Antibody edits against a bacterial DUF1425 domain-containing protein

The target is a bacterial DUF1425 domain-containing protein: MARRWIMLMLTAVFLAACAGTAPNVLHVQAGPGGLSSKKEEINDRGLARRIAFGEVSIRPLDLGSSMEAQVVLQNTSSRDVVFEYRFIWYDAAGFELSTVTSWIPAGLSGKEARGFKSTAPGPNAVSFRCMVRNLRPLTDTGS

The starting antibody Fv, with VH and VL each numbered sequentially: VH: QVQLVQSGAEVKKPGASVKVSCKAFGYTFTRYVIHWVRQAPGQGLEWVGWIYPYNGNTNYAQKFQGRVTMTRDTSISTAYMELSRLRSDDTAVYYCARGRGMFFDLDIWGQGTMVTVSS VL: DIQMTQSPSSVSASVGDRVTIACRASESIDFFLNWYQQRPGKAPQLLIYAADSLRSGVPSRFSGSGSGTDFTLTINSLQPEDFATYYCQQGKNGIATFGGGTKLEIK

The predicted pose of the binder on its target:
Amino acid sequence: MARRWIMLMLTAVFLAACAGTAPNVLHVQAGPGGLSSKKEEINDRGLARRIAFGEVSIRPLDLGSSMEAQVVLQNTSSRDVVFEYRFIWYDAAGFELSTVTSWIPAGLSGKEARGFKSTAPGPNAVSFRCMVRNLRPLTDTGS
Amino acid sequence: QVQLVQSGAEVKKPGASVKVSCKAFGYTFTRYVIHWVRQAPGQGLEWVGWIYPYNGNTNYAQKFQGRVTMTRDTSISTAYMELSRLRSDDTAVYYCARGRGMFFDLDIWGQGTMVTVSS
Amino acid sequence: DIQMTQSPSSVSASVGDRVTIACRASESIDFFLNWYQQRPGKAPQLLIYAADSLRSGVPSRFSGSGSGTDFTLTINSLQPEDFATYYCQQGKNGIATFGGGTKLEIK
């Protein structure tokens, strides 16, 4: 009885995760002195019409042994929205360095632009992906 | 400035080994991958493999597995490629190049090292 | 293993012409394709990364396009210094694979 309800709850969570399209991804390569290049991968066009990737800023930390990145996300619609985001950092060989990869819930008011930050997990990080998924309107009961 | 400087030309006999060096200047050597790419006279570019100086990890093209060894000395910002059991068809210019990671683009190249294998 | 096929193997063109070079991957590499120029006797130089992104300092007459398996390098208004061999290279799977090259000869 309890195991069947757990399976139902896990199924509902799994279906919600699987029901979302692949995330929209900003691929960012850091070079000497900061941002070297970036490329958008748009997998969810509806999300892209409402959440735009904005300015990328990178600053050195710990005497240059690490860095902090900021990606501006802008809600281009007039409606308040909620979504999930995350940053995943990589070394120059393409190996994932991030140890915490959970999706982070966030919200943006209509027309709001906000900087979202992440710190590189170690001195060998050279790139990251900023991912956004599961956009939905903020419900009246969520205030 | 950012650059890669390679060791000089080598002439070898079949069956010998060659070790080419690649010294990095102007950037943090351990941050980026060093690729090795060769070009036989009149031929295209052929990827040999890469070394990641941060930890010494390597990845070799299948064709060279068992004959190539890539190493580095982080104290002098230098990568090495050693190719053993040389044959005449190993005659080529050997380049080192810096790989930036995300797109595996090779943005800085050494000047090349000519290796001639003849009897 | 991903194979990269480049065509044509050579092309002759005049200054001012538009030249198009094709590169095909044996399976999808998304946008993980890079283009290089190699002048005679010189090391290759990166022109374009991530299919369509110009490296800083590369003239705007160069452009790249494509995704998945089919990619194109275009040179608009060919200049004398563009006489070179051009290589594509895929970078998707933690290795690098070059195309066979396209030699561009100026008439």
């Amino acid at each position: 009885m309890a195991r069947r309800w757990i399976m139902l709850m896990l199924t509902a969570v799994f279906l919600a995760a699987c029901a979302g399209t692949a995330p929209n991804v900003l691929h960012v390569q850091a070079g000497p002195g900061g941002l070297s290049s970036k490329k958008e991968e748009i997998n969810d066009r509806g999300l892209a019409r409402r959440i735009a990737f904005g300015e990328v800023s990178i600053r050195p930390l710990d005497l240059g042994s690490s860095m902090e990145a900021q990606v501006v996300l802008q809600n281009t619609s007039s409606r308040d929205v909620v979504f999930e985001y995350r940053f995943i950092w990589y070394d120059a060989a393409g190996f994932e360095l991030s140890t915490v990869t959970s999706w982070i819930p966030a919200g943006l008011s209509g027309k709001e632009a906000r900087g979202f930050k992440s710190t590189a997990p170690g001195p060998n990080a050279v790139s990251f992906r900023c991912m956004v998924r599961n956009l939905r309107p903020l419900t009246d009961t969520g205030s | 400035q950012v650059q890669l400087v390679q060791s000089g030309a080598e002439v070898k006999k079949p069956g010998a080994s060659v070790k080419v060096s690649c010294k990095a200047f102007g950037y943090t050597f351990t941050r980026y991958v060093i690729h090795w790419v060769r070009q036989a006279p009149g031929q295209g570019l052929e990827w040999v493999g890469w070394i990641y100086p941060y930890n010494g990890n390597t990845n070799y093209a299948q064709k060279f597995q068992g004959r190539v060894t890539m190493t580095r000395d982080t104290s002098i910002s230098t990568a090495y490629m050693e190719l053993s059991r040389l044959r005449s068809d190993d005659t080529a210019v050997y380049y080192c190049a810096r790989g930036r990671g995300m797109f595996f683009d090779l943005d800085i190249w050494g000047q090349g090292t000519m290796v001639t294998v003849s009897s | 293993d991903i194979q990269m096929t480049q065509s044509p193997s050579s092309v002759s063109a005049s200054v001012g012409d538009r030249v198009t070079i094709a590169c095909r991957a044996s399976e999808s590499i998304d946008f993980f394709l890079n283009w290089y120029q190699q002048r005679p006797g010189k090391a290759p130089q990166l022109l374009i990364y991530a299919a369509d992104s110009l490296r800083s300092g590369v003239p705007s007459r160069f452009s790249g396009s494509g995704s998945g398996t089919d990619f194109t390098l275009t040179i608009n208004s060919l200049q004398p210094e563009d006489f070179a061999t051009y290589y594509c290279q895929q970078g998707k799977n933690g290795i690098a694979t070059f195309g066979g090259g396209t030699k561009l000869e100026i008439k």

All structures and binding effects described here are computed by a model, and none is measured.

1. What happens if we make VH Y52→F / VL D52→T? The tyrosine in CDR-H2 rests against target D91 and A93, and the aspartate in CDR-L2 forms a salt bridge with target K39. Predicted binding is far weaker, so the starting design remains our reference. The model cannot place this variant reliably. Losing the charge beside K39 is a plausible cause, but we cannot separate it from losing the tyrosine hydroxyl.

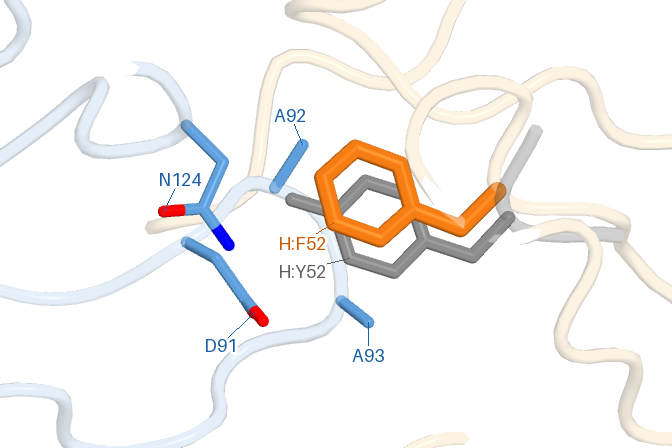
VH Y52→F with target D91, A92, A93 and N124, showing the old side chain in gray, the new one in orange and target residues in blue. In every panel, a dashed line is a polar contact in that particular model; the description keeps to bonds found in a majority of the models.

2. How does VH R31→K / Y52→S / Y54→S fare? The arginine in CDR-H1 hydrogen-bonds to the backbone of target A125 and touches V126, while the CDR-H2 tyrosines cover target D91, A93 and N124. The variant comes out behind in the prediction. Its binding geometry is uncertain, although serines would probably leave bare some surface that the rings covered.

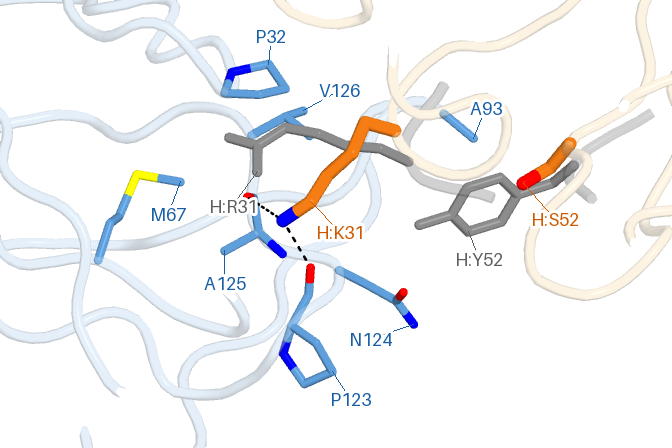
VH R31→K / Y52→S with target residues including A93, N124, A125 and V126.

3. What about VH M102→H / F104→T in CDR-H3? The methionine lies against target H27, Q29, S127 and R129, its backbone bonded to Q29, and the phenylalanine meets target A93. The calculation disfavors the pair. No dependable structure emerges, so we cannot tell which swap of a nonpolar side chain for a polar one matters.

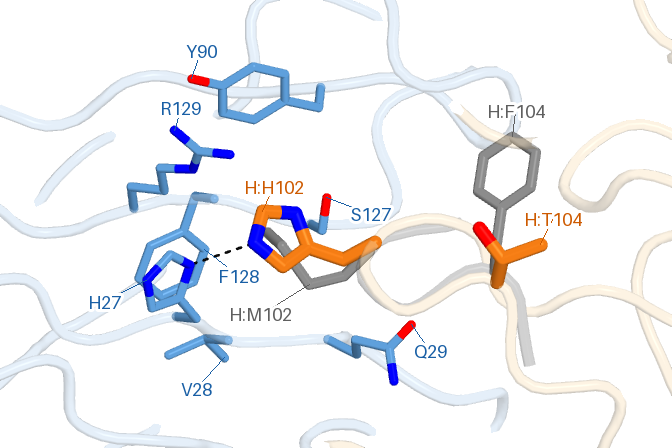
VH M102→H / F104→T with target residues including H27, Q29, S127 and R129.

4. What does VH M102→E do on its own? It puts an acid where methionine touches target H27, Q29, S127 and R129. The edit is predicted to be beneficial and enters the reference. Glutamate keeps the backbone bond to Q29, adds a hydrogen bond to H27 and forms a salt bridge with R129. It likely supplies the charge and hydrogen-bond acceptors that suit this polar, basic patch. Elsewhere, VH R31 gains bonds to the target backbone, while VH R100 loses its bond to target S36.

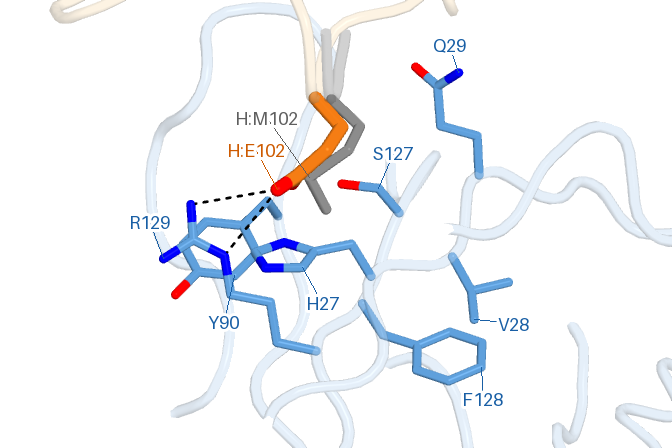
VH M102→E with target residues including H27, Q29, S127 and R129.

5. What would you expect from VL A50→Q? This small CDR-L2 residue sits against target K39 and bonds to it through its backbone. Predicted binding is weaker. Glutamine keeps that bond and adds one to target S37, but VH E102 loses its hydrogen bonds to target H27 and Q29, and VH R31 its bond to target P123. The longer side chain may shift the antibody at the expense of more valuable contacts.

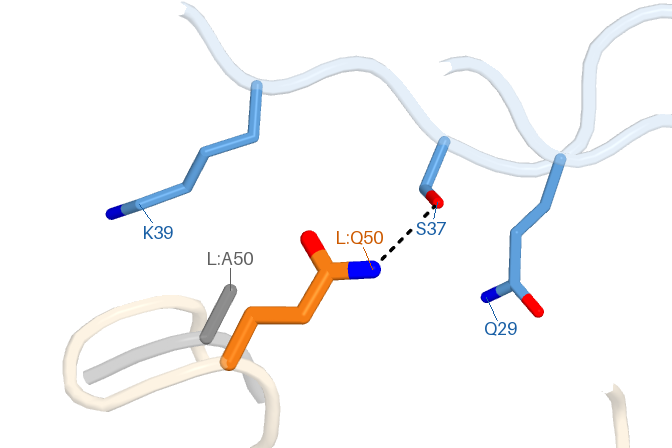
VL A50→Q with target Q29, S37 and K39.

6. How does VH E102→Q compare? The glutamate pairs with target R129 and bonds to H27 and Q29, and glutamine offers nearly the same shape without the charge. It comes out far behind in the prediction. A hydrogen bond to R129 replaces the salt bridge, and the H27 and Q29 contacts disappear. With size almost unchanged, the negative charge is the likely difference.

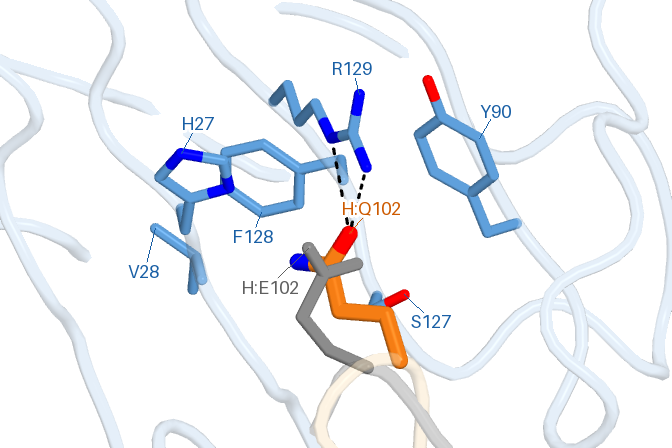
VH E102→Q near target H27, S127 and R129, with the old binder laid onto the new pose.

7. What follows from VH Y54→A? The ring of this CDR-H2 tyrosine leans on target N124. The edit is predicted to be deleterious. Alanine hardly reaches N124, which suggests that the ring provides useful contact here and that a methyl group alone cannot replace it.

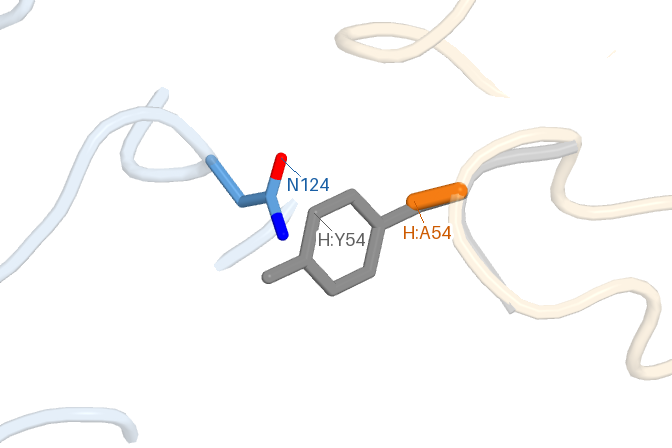
VH Y54→A with target N124.

8. And if we try VH E102→F? An aromatic ring takes the place of the acid that engages target H27, Q29 and R129. The calculation strongly disfavors it, and the reference keeps glutamate. The model settles on no clear arrangement, but the result fits the other edits here: methionine, glutamine and phenylalanine all lack the charge to pair with R129.

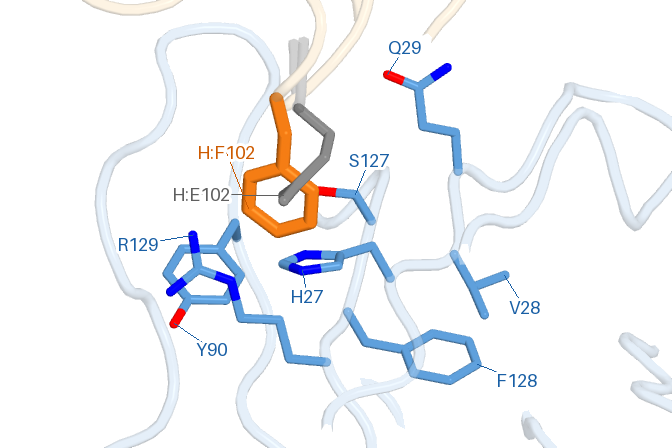
VH E102→F with target residues including H27, Q29, S127 and R129.

9. Where does VL S53→Q / G94→M take us? The serine in CDR-L2 only grazes target K38 and K39, and the glycine in CDR-L3 has no lasting contact. The pair comes out ahead in the prediction, and both edits join the reference. Glutamine still just brushes the lysines, whereas methionine reaches the target's own G94. VH R100 also gains bonds to target Q29 and S36. Added nonpolar contact from methionine is a reasonable explanation, though neither edit is tested alone.

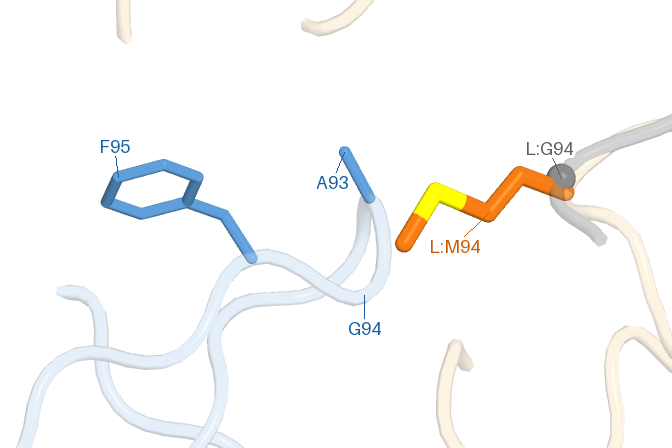
VL G94→M with target A93, G94 and F95.

10. What is the effect of VH R100→L / VL D30→S? The CDR-H3 arginine bonds to target S36 and lies along Q29, to which its backbone also bonds. The CDR-L1 aspartate has no regular partner on the target. Together the edits are predicted to be neutral, and the reference stands. Leucine gives up the hydrogen bonds but touches target Q29, A92 and V126, perhaps an even exchange of polar for nonpolar contact.

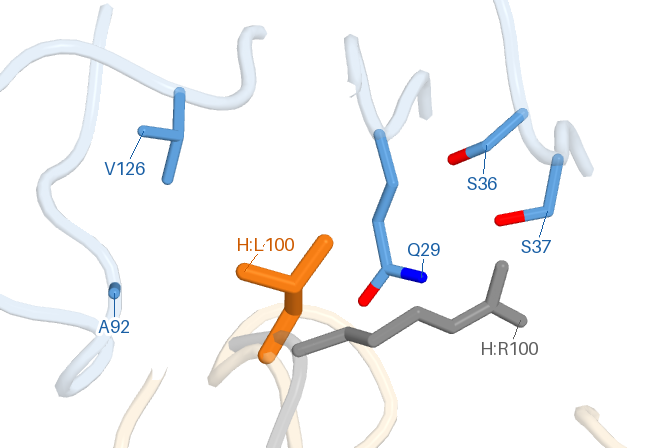
VH R100→L with target Q29, S36, S37, A92 and V126.

11. What about VH R100→L by itself? Again we replace the arginine that contacts target Q29 and S36. Predicted binding is about the same, and the edit is not kept. This time leucine retains both the backbone bond to Q29 and the contact with it, while the S36 bond goes. That bond, and the positive charge, seem to add little on balance.

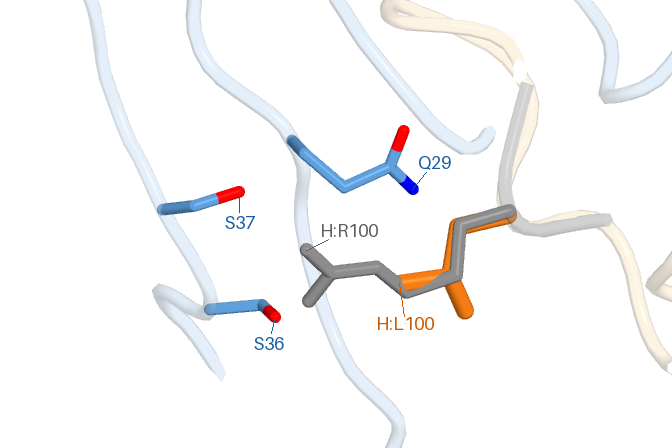
VH R100→L with target Q29, S36 and S37.

12. How does VH R31→K do alone? The arginine bonds to the backbone of target A125 and rests on V126. The calculation shows no real preference, so the reference is unchanged. Lysine keeps the V126 contact and drops the bond, while VH R100 and VL Y49 gain bonds to target S37. Either the A125 bond matters little or these gains offset it.

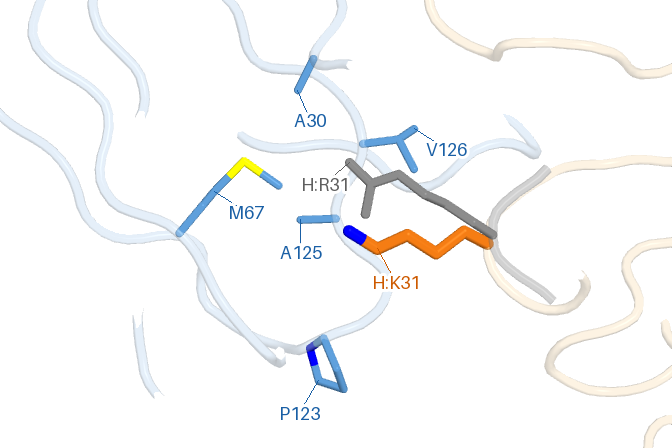
VH R31→K with target residues including A30, P123, A125 and V126.

13. What if we combine VH R31→K / R98→F / R100→L? VH R31 contacts target A125 and V126, VH R100 contacts Q29 and S36, and VH R98, at the base of CDR-H3, makes no consistent contact. Predicted binding is stronger, and this variant becomes the reference. Phenylalanine settles against target P32, as do VH V2 and Y27, while the leucine and VH Y32 meet target G31. Lysine stays on V126. A nonpolar cradle around the proline probably explains the gain. Since the other edits are neutral singly, VH R98→F is the natural suspect, but it may depend on them.

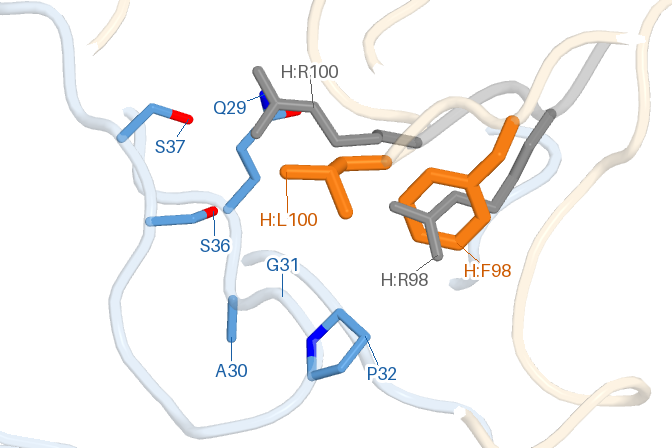
VH R98→F / R100→L with target residues including Q29, G31, P32 and S36.

14. What does an added hydroxyl do in VL F31→Y? The CDR-L1 phenylalanine sits among target H27, K39 and E41. The edit is disfavored by the calculation. Yet tyrosine keeps those contacts and adds hydrogen bonds to H27 and E41, and VH Y54 gains one to target N124. The contacts do not explain this result, a reminder that extra hydrogen bonds need not mean stronger predicted binding.

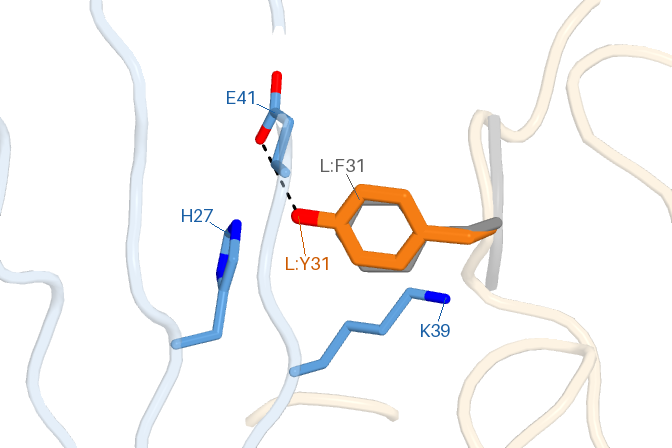
VL F31→Y with target H27, K39 and E41.

15. How would you judge VH L100→Y / VH F103→N / VL N93→Q? The leucine touches target Q29 and G31, the phenylalanine spans H27, Q29 and K39, and the CDR-L3 asparagine has no stable contact. Predicted binding is much weaker. VH N103 bonds to Q29 but leaves H27 and K39, VH Y100 meets target G31, P32 and S36, and VL Q93 stays unengaged. VH F98 also loses P32, and VH E102 loses H27. The variant appears to disturb both patches, though we cannot blame any single edit.

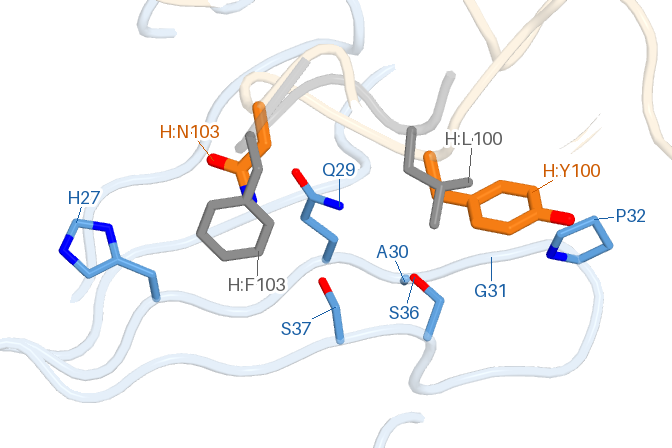
VH L100→Y / F103→N with target residues including H27, Q29, G31, P32 and S36.

16. What comes of VH G101→S / VL E27→D / VL S28→W? The CDR-H3 glycine skims target Q29 and A92, and neither CDR-L1 residue holds on to the target. The set is predicted to be deleterious. VH S101 bonds to the backbone of target D91 and touches A92, the new VL residues remain uninvolved, and VL M94 loses target F95. The loop may need glycine's flexibility, but the contacts leave the cause open.

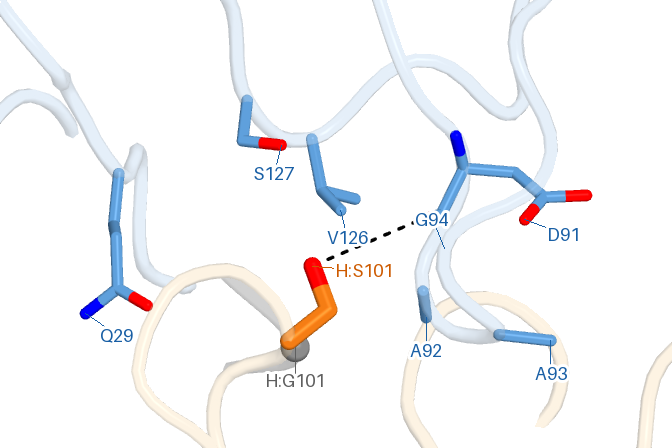
VH G101→S with target residues including Q29, D91, A92 and A93.

17. Which way does VH Y54→N / L100→R / F104→M go? The tyrosine meets target N124, the leucine Q29 and G31, and the phenylalanine A93. The variant comes out level in the prediction, and the reference stays. All the new residues make only glancing contact, but VH G101 gains a backbone bond to target Q29, VH Y52 reaches A92 and VH F103 reaches K38. These adjustments may compensate, which could explain why losing VH Y54 is tolerated here but not in round 7.

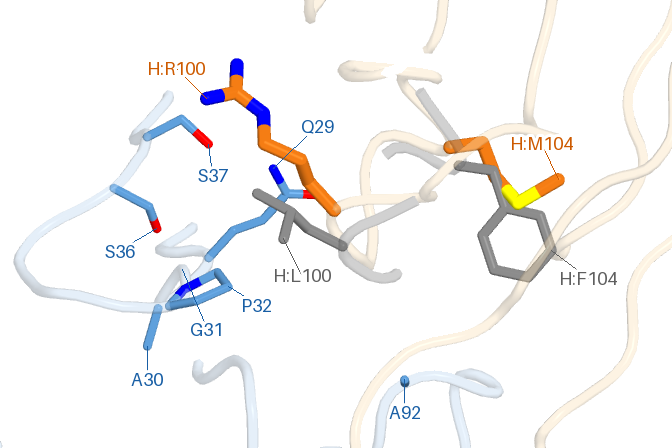
VH L100→R / F104→M with target residues including Q29, G31, S37 and A92.

The best design overall is the reference from round 13, which comes out far ahead of the start in the prediction. It carries VH R31→K / R98→F / R100→L / M102→E and VL S53→Q / G94→M: VH: QVQLVQSGAEVKKPGASVKVSCKAFGYTFTKYVIHWVRQAPGQGLEWVGWIYPYNGNTNYAQKFQGRVTMTRDTSISTAYMELSRLRSDDTAVYYCAFGLGEFFDLDIWGQGTMVTVSS VL: DIQMTQSPSSVSASVGDRVTIACRASESIDFFLNWYQQRPGKAPQLLIYAADQLRSGVPSRFSGSGSGTDFTLTINSLQPEDFATYYCQQGKNMIATFGGGTKLEIK

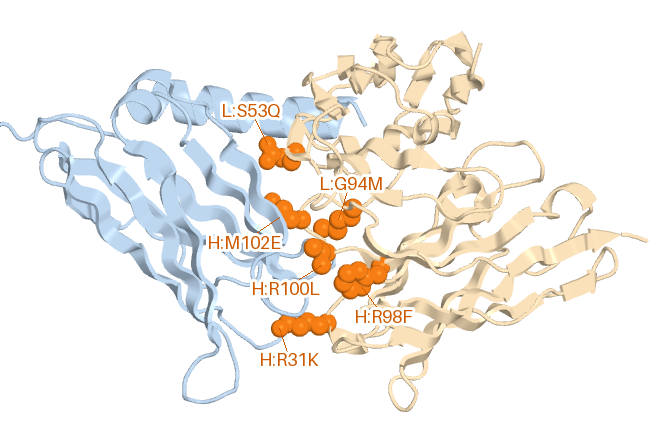
The whole final complex, with the target in pale blue, the binder in pale orange and the side chains that differ from the start as orange spheres.

So what does this target want from a binder? Most clearly, the predictions favor glutamate at VH 102, paired with target R129 and bonded to H27 and Q29. Beside it, they favor phenylalanines at VH 103 and VL 31 against target H27 and K39, and a small residue at VL 50. VL D52 keeps its salt bridge to K39, though its contribution is never isolated.

Around this polar center, the favored designs add nonpolar cover. VH F98, V2, Y27, Y32 and L100 gather around target G31 and P32. VH V33, W50, Y52 and F104, together with VL M94, cover the target loop from D91 to F95, and VH Y54 rests on target N124. There is more freedom at VH 31, which accepts arginine or lysine, and at VH 100, which accepts arginine or leucine.

The predictions argue against an uncharged residue at VH 102, glutamine at VL 50, tyrosine at VL 31 and alanine at VH 54. Less certainly, because the edits come in groups, they discourage small polar replacements for VH Y52 or F103 and serine at VH 101. On this surface, preserving the charge pair and the surrounding packing is favored over simply adding hydrogen bonds.